Nanobody recognition of a HindI endonuclease C-terminal domain-like protein

The target was a Thiolapillus sp. protein containing a domain resembling the C-terminal part of the type I restriction enzyme HindI endonuclease subunit.

Target sequence: MTDAIQKYTNRGLTSAQVIEELIKLAQEIAADKPPPGMTEDEFAFYEALRENESAVREMGDPILKALAHELTDKLRKSATIDWQKRETARARMRLLVKVLLTKYKYPPDKQPDAVEKVIAQAELYADLWAVEHA

Starting nanobody: QVQLAETGGGLVQPGGARTLSCAASESVLDILFLGWYRQAPGKPRELVAEIANPTLSDYGDSLKGRFTISRDNAANTVNLQMNNLAPEDTALYYCNAYVDEEDGYEDYWGQGTQVTVSS

Computed backbone of the complex, before any changes:
């Protein structure tokens, strides 16, 4: 991001080159936004799940999006205040994630890593989800 | 409303084995998670084992291998096989059901069954 601006100032790029770099930067910013119809937490789960190249290859994008959607729905429903700080509540969230990964046939050898990544993302949303249920 | 009744507790010698059983008032197939928790004096309640439909289970740290959870659909029970028991396994053991309700997930607990391993 900053690198493109620095290239402009250091190398004297033409107006067309500057415009092209700004378009590229805007596309990178837009790519970080959730697609229409996907919430921020759902998109975070989707991105975490697709970090495994074998999952993208074996399941395909539509199935990964469906899994992310159901993860969001089920984990929001299971979230209670401070769940991430209580061992029993965290264990239940992990088991629920494992159930959903198995349901959608997420590659078995990659499931432990995916569980950890999904739980890490859910912890970032813990306070938000608790308020929504309160 | 799920009612849970634990049986199988009692006094056990070190190295011994014991099976706990939990009868549920609802079909065990309709319960999201069925499990066993334990609480020793002065300690918080901790997970022992939990089973989800159909085949997934989870265990408390270092209990896998000694403890095995299973579902008996014919008897409508969830059972905990405990092997190689030690005095540190002494606790009140609770059956738990985690149920998918219309307004959220709900916990139901039994009254517990005491397991005492002699020192």
């Amino acid at each position: 991001m900053t690198d493109a601006i620095q290239k402009y100032t250091n190398r004297g790029l033409t107006s067309a080159q500057v415009i092209e770099e700004l378009i590229k930067l805007a596309q990178e910013i837009a790519a970080d936004k959730p697609p229409p119809g996907m919430t921020e937490d759902e998109f975070a789960f989707y991105e975490a799940l697709r970090e495994n190249e074998s999952a993208v290859r074996e399941m395909g994008d539509p199935i990964l999006k469906a899994l992310a959607h159901e993860l969001t729905d089920k984990l929001r429903k299971s979230a209670t205040i401070d769940w991430q700080k209580r061992e029993t509540a965290r264990a239940r969230m992990r088991l629920l994630v494992k159930v959903l990964l198995t349901k959608y046939k997420y590659p078995p050898d990659k499931q432990p890593d995916a569980v950890e990544k999904v739980i890490a993302q859910a912890e970032l949303y813990a306070d938000l989800w608790a308020v929504e249920h309160a | 409303q799920v009612q849970l009744a634990e049986t199988g507790g009692g006094l056990v010698q070190p190295g011994g084995a014991r099976t706990l059983s939990c009868a549920a008032s609802e079909s065990v197939l309709d319960i999201l998670f069925l499990g066993w928790y334990r609480q020793a004096p002065g300690k918080p309640r901790e997970l022992v084992a939990e089973i989800a439909n159909p085949t997934l289970s989870d265990y408390g740290d270092s209990l896998k291998g000694r403890f095995t959870i299973s579902r008996d659909n014919a008897a409508n029970t969830v059972n905990l096989q405990m092997n190689n028991l030690a005095p540190e396994d002494t606790a009140l053991y609770y059956c738990n059901a985690y149920v998918d309700e219309e307004d959220g997930y709900e916990d139901y607990w039994g009254q517990g069954t005491q397991v005492t391993v002699s020192s």

The site was helical, with basic residues (K74, K77, R92, R94, K98), a hydrophobic patch (A91, L95, L96, V99), and S78, E87, T88 and T102. All structures and binding effects here were computed, not measured. Numbering is sequential along each chain, rather than by an antibody scheme. Each variant mutated the best nanobody so far, the incumbent, and was compared with it.

1. D58E and D103R came first. In CDR2, D58 had formed a salt bridge with target K98; D103 in CDR3 had no lasting contact. With both introduced, the predicted complex was much tighter, and the variant became the incumbent. E58 bridged target R94 and K98 and packed against A91, R94 and L95, while binder D61 gained packing on target E87. R103 stayed unengaged. Glutamate's extra reach probably helped, although neither mutation was tested alone.

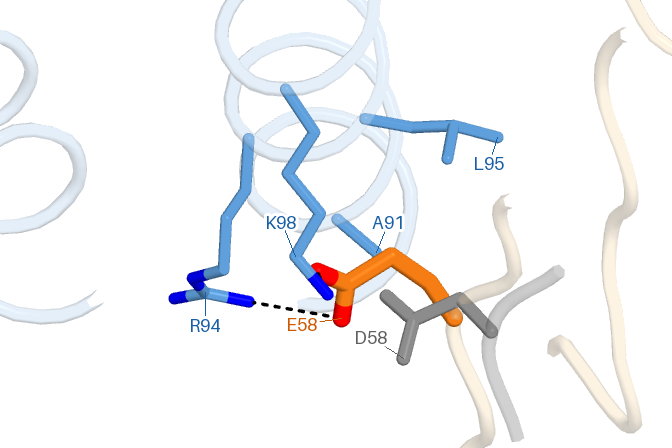
D58E beside target A91, R94, L95 and K98, with the old side chain gray, the new one orange and target residues blue. Dashes in these pictures mark polar contacts in a single prediction; a bond that most other predictions lack is treated as absent in the text.

2. E58Q, R103N and Y105E altered the glutamate bridging target R94 and K98, the unengaged arginine, and a CDR3 tyrosine resting on target K77 and S78. In this variant, the modelled interaction was greatly weakened. No reliable arrangement emerged; losing the charge at 58 or the ring at 105 could have been responsible.

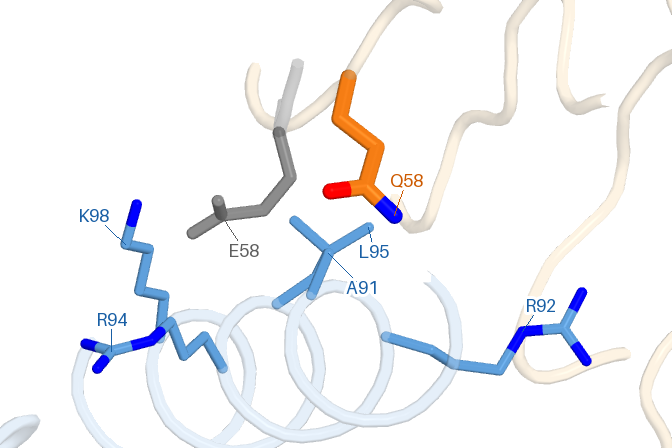
E58Q with target A91, R92, R94, L95 and K98.

3. D100E lengthened a CDR3 acid that had paired with target K77. The change increased predicted affinity and was carried forward. E100 instead packed and formed a salt bridge with target K74. This pairing apparently outweighed the loss of binder E101's backbone hydrogen bond to target K77 and of E58's packing on target R94.

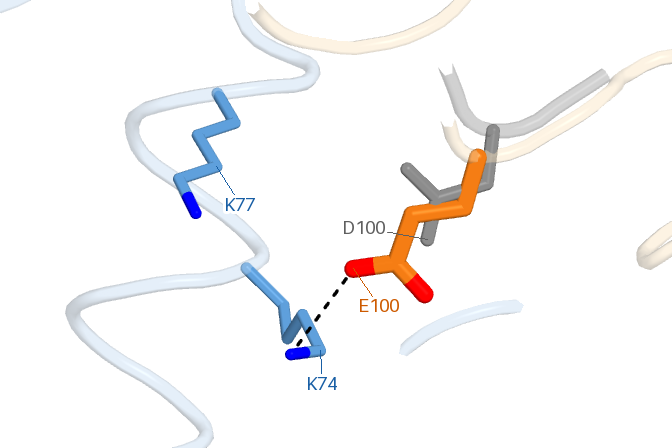
D100E with target K74 and K77.

4. E58W and Y98D replaced the bridging glutamate and a CDR3 tyrosine that hydrogen-bonded to target S78 and lay against R92. With these mutations, the computed complex was far weaker and could not be positioned with confidence. Tryptophan cannot form salt bridges and aspartate lacks tyrosine's broad face, so either may have contributed.

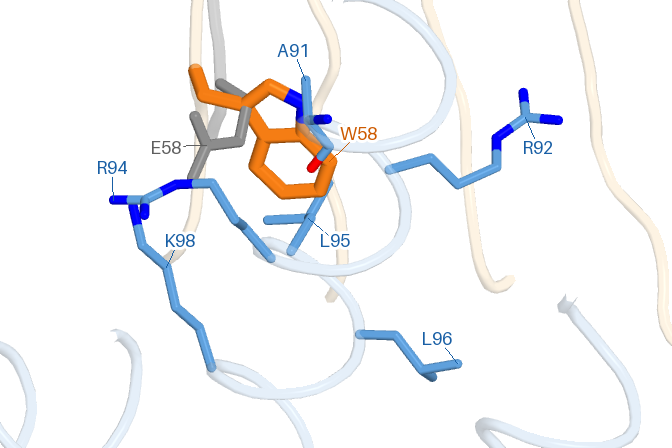
E58W laid onto the earlier design's pose, near target R94, L95 and K98.

5. L56D and N96Q changed a CDR2 leucine lying against target K98 and V99 and a CDR3 asparagine hydrogen-bonded to target R92. The predicted interaction was sharply weakened, leaving the geometry uncertain. A carboxylate beside valine may have been costly, or the longer amide misplaced.

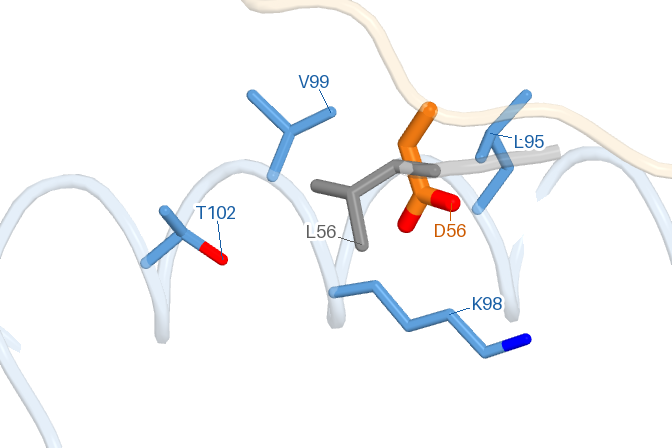
L56D with target L95, K98, V99 and T102.

6. V28I, P54N and Y105F combined two positions lacking steady contacts, in CDR1 and CDR2, with the tyrosine on target K77 and S78. Together they raised predicted affinity, giving a new incumbent. F105 additionally reached target K74, binder F33 gained target V99, and E58 regained packing on target R94. Lysine's aliphatic stem plausibly suited the less polar ring, but I28 and N54, though still unengaged, may have acted indirectly.

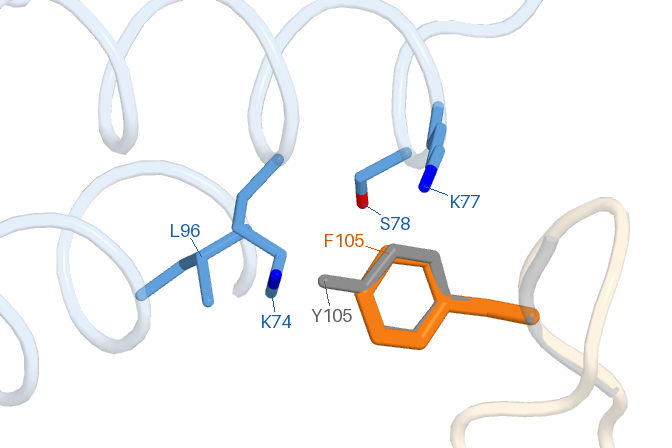
Y105F with target K74, K77, S78 and L96.

7. E50A, N96Y and D107N all altered partners of target R92: salt bridges from E50 (CDR2) and D107 (CDR3), and the hydrogen bond from N96. E50 also touched target L95. With all three introduced, the modelled complex was much weaker. A50 only grazed target L95, Y96 scarcely met R92, and N107 disengaged. Binder Y37 and L47 lost hydrogen bonds to target R92 and T88, respectively. Dismantling the arginine's polar surroundings was the likely cause.

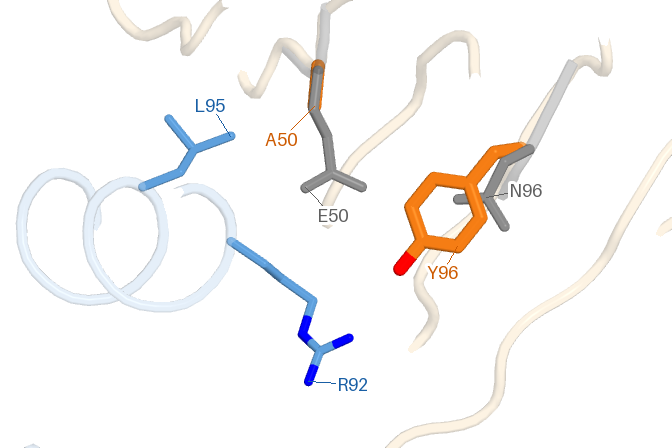
E50A and N96Y with target R92 and L95.

8. L56F enlarged the leucine on target K98 and V99. In this variant, the predicted interaction was greatly weakened. F56 retained only target K98, and binder F33 also lost target V99. The rigid ring may have disturbed the fit around the hydrophobic patch.

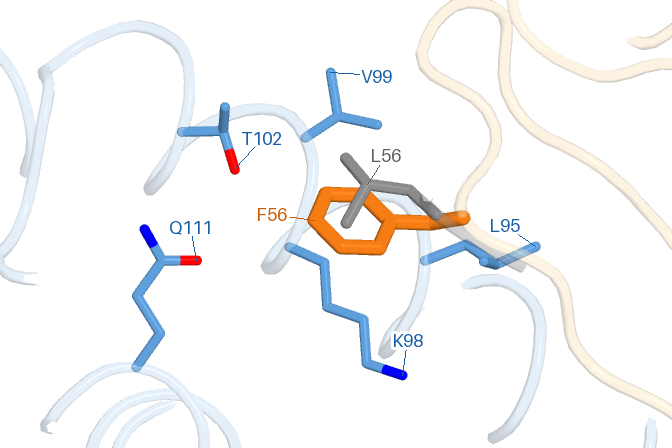
L56F with target L95, K98, V99, T102 and Q111.

9. E50D and Y98R shortened the acid paired with target R92 and replaced the tyrosine on target S78 and R92. These changes steeply decreased predicted affinity, and no dependable binding mode was found. Aspartate may have fallen short of R92, while the new arginine may have repelled it.

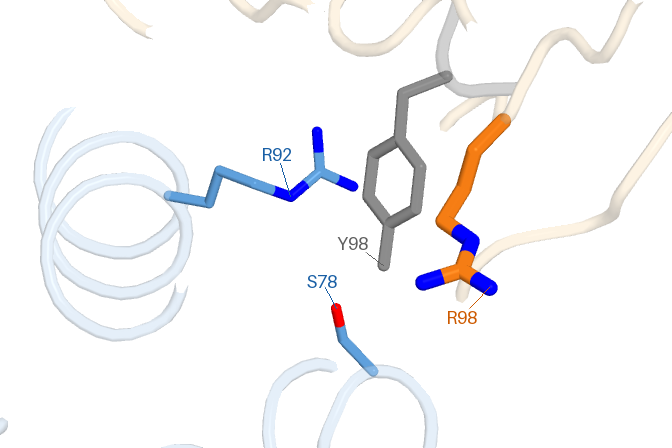
Y98R with target S78 and R92.

10. E50Y changed only the glutamate that bridged target R92 and touched L95. With it, the computed complex was far weaker. Y50 contacted both and hydrogen-bonded to R92, but binder N96 and L47 lost their hydrogen bonds to the target, and E58 its packing on target R94. A bulky, neutral donor and acceptor seemed a poor substitute for a well-placed charge.

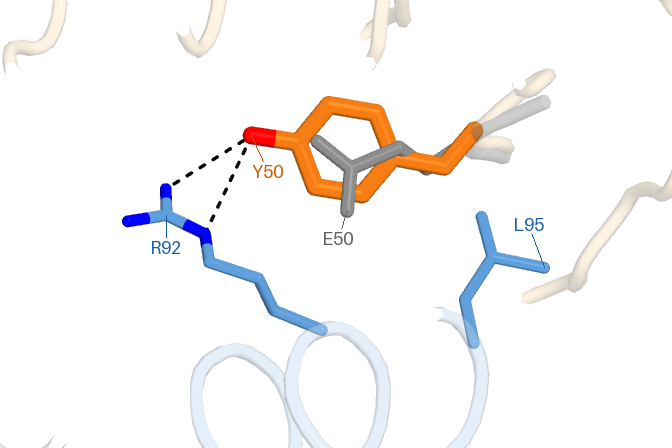
E50Y with target R92 and L95.

11. F33R, E50P and L56I altered the CDR1 phenylalanine covering target R92, L95, L96 and V99, the acid bridging R92, and the leucine on K98 and V99. The modelled interaction was severely weakened, with no trustworthy placement. Positive charge on the hydrophobic patch, a missing salt bridge and backbone strain from proline were all possible causes.

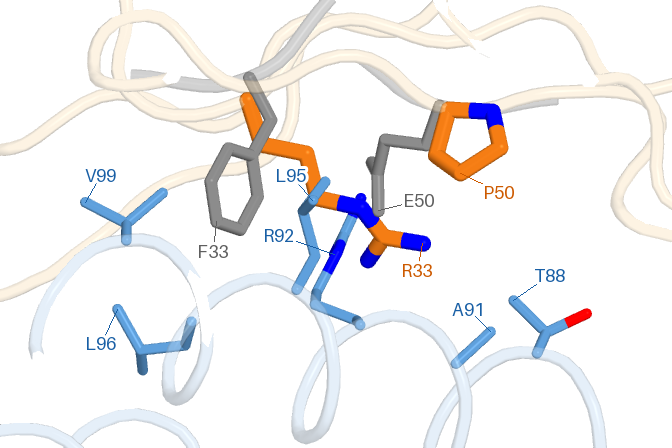
F33R and E50P laid onto the earlier design's pose, near target R92, L95, L96 and V99.

12. L56F and Y98S replaced the leucine on target K98 and V99 and the tyrosine on target S78 and R92. The pair greatly decreased predicted affinity. F56 now touched target K98, V99 and T102, S98 hydrogen-bonded to target R92, and binder L32 reached target V99. However, F33 again lost V99, and binder Y37 and L47 lost their hydrogen bonds. The new contacts apparently could not offset these disruptions.

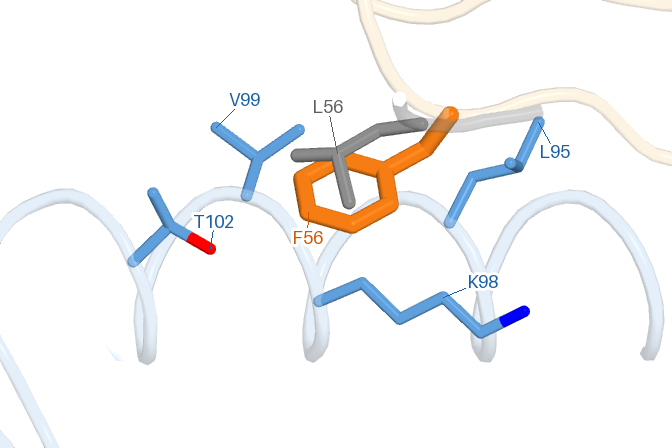
L56F with target L95, K98, V99 and T102.

13. A52E and E100T changed a CDR2 alanine against target L95 and the glutamate paired with target K74. With both introduced, the predicted complex was much weaker and its orientation unresolved. Crowding a charge against leucine, or forfeiting the lysine pairing, could explain this.

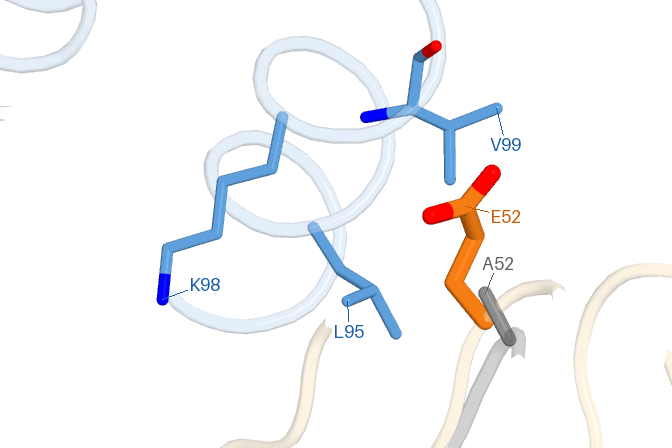
A52E laid onto the earlier design's pose, near target L95, K98 and V99.

14. E58T, E100K and F105W replaced the acids serving target R94, K98 and K74, and the ring on target K74, K77 and S78. The computed interaction was greatly weakened, and no convincing arrangement resulted. Removing acids and adding lysine probably opposed this basic surface; tryptophan's part remained unknown.

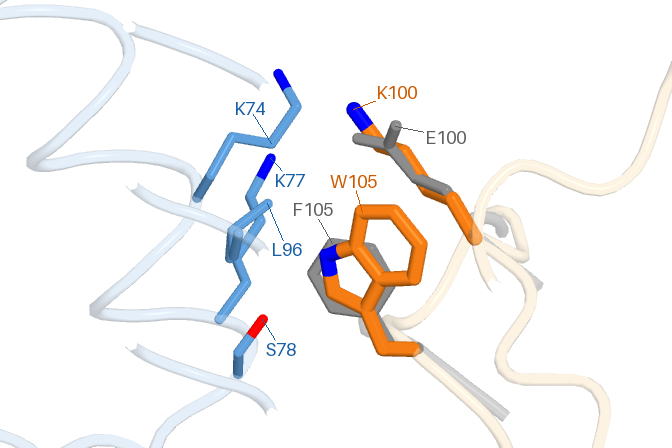
F105W and E100K with target K74, K77, S78 and L96.

15. F33L trimmed the side chain covering target R92, L95, L96 and V99. The change left predicted affinity about the same, and the incumbent stood. L33 kept only target L95 and L96, suggesting that covering these leucines sufficed.

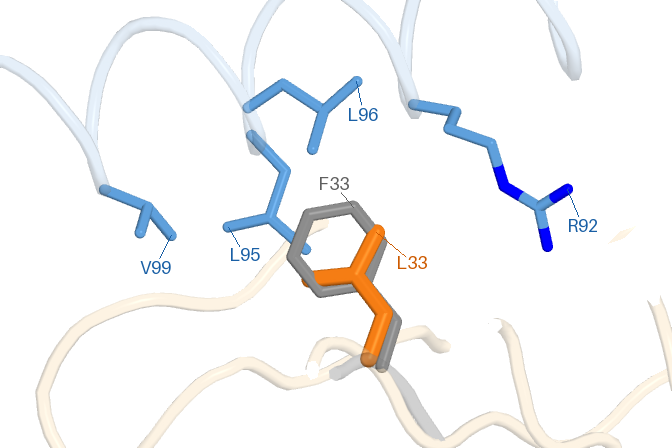
F33L with target R92, L95, L96 and V99.

The best design was variant 6, carrying V28I, P54N, D58E, D100E, D103R and Y105F. Its predicted binding far exceeded that of the start, although its modelled interface was only moderately certain.

Final nanobody: QVQLAETGGGLVQPGGARTLSCAASESILDILFLGWYRQAPGKPRELVAEIANNTLSEYGDSLKGRFTISRDNAANTVNLQMNNLAPEDTALYYCNAYVEEERGFEDYWGQGTQVTVSS

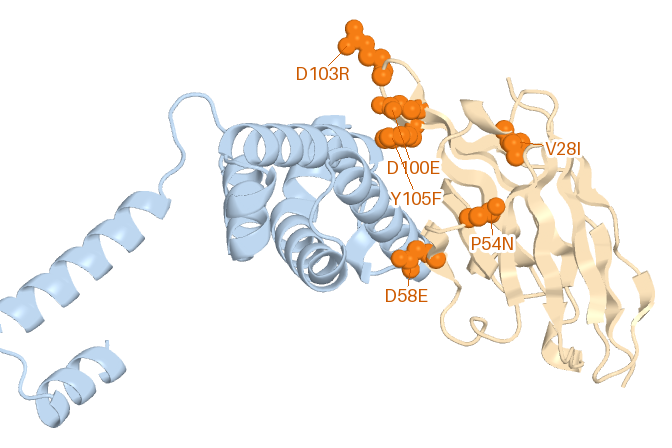
The final complex, with the target pale blue, the binder pale orange and side chains differing from the start as orange spheres.

The predictions favored acids placed to meet this target's basic residues: glutamate at binder 58 for target R94 and K98, at 100 for K74, and at 50 for R92. That arginine was also held by binder Y37, N96, Y98 and D107, while framework L47 engaged target T88. The hydrophobic patch suited phenylalanine or leucine at binder 33, alanine at 52 and leucine at 56, and phenylalanine at 105 fitted along target K74 and K77. The clearest changes to avoid were tyrosine at 50 and phenylalanine at 56. Removing interface acids, replacing Y98 or putting charge on the hydrophobic patch also looked unfavorable, though only combined mutations tested these.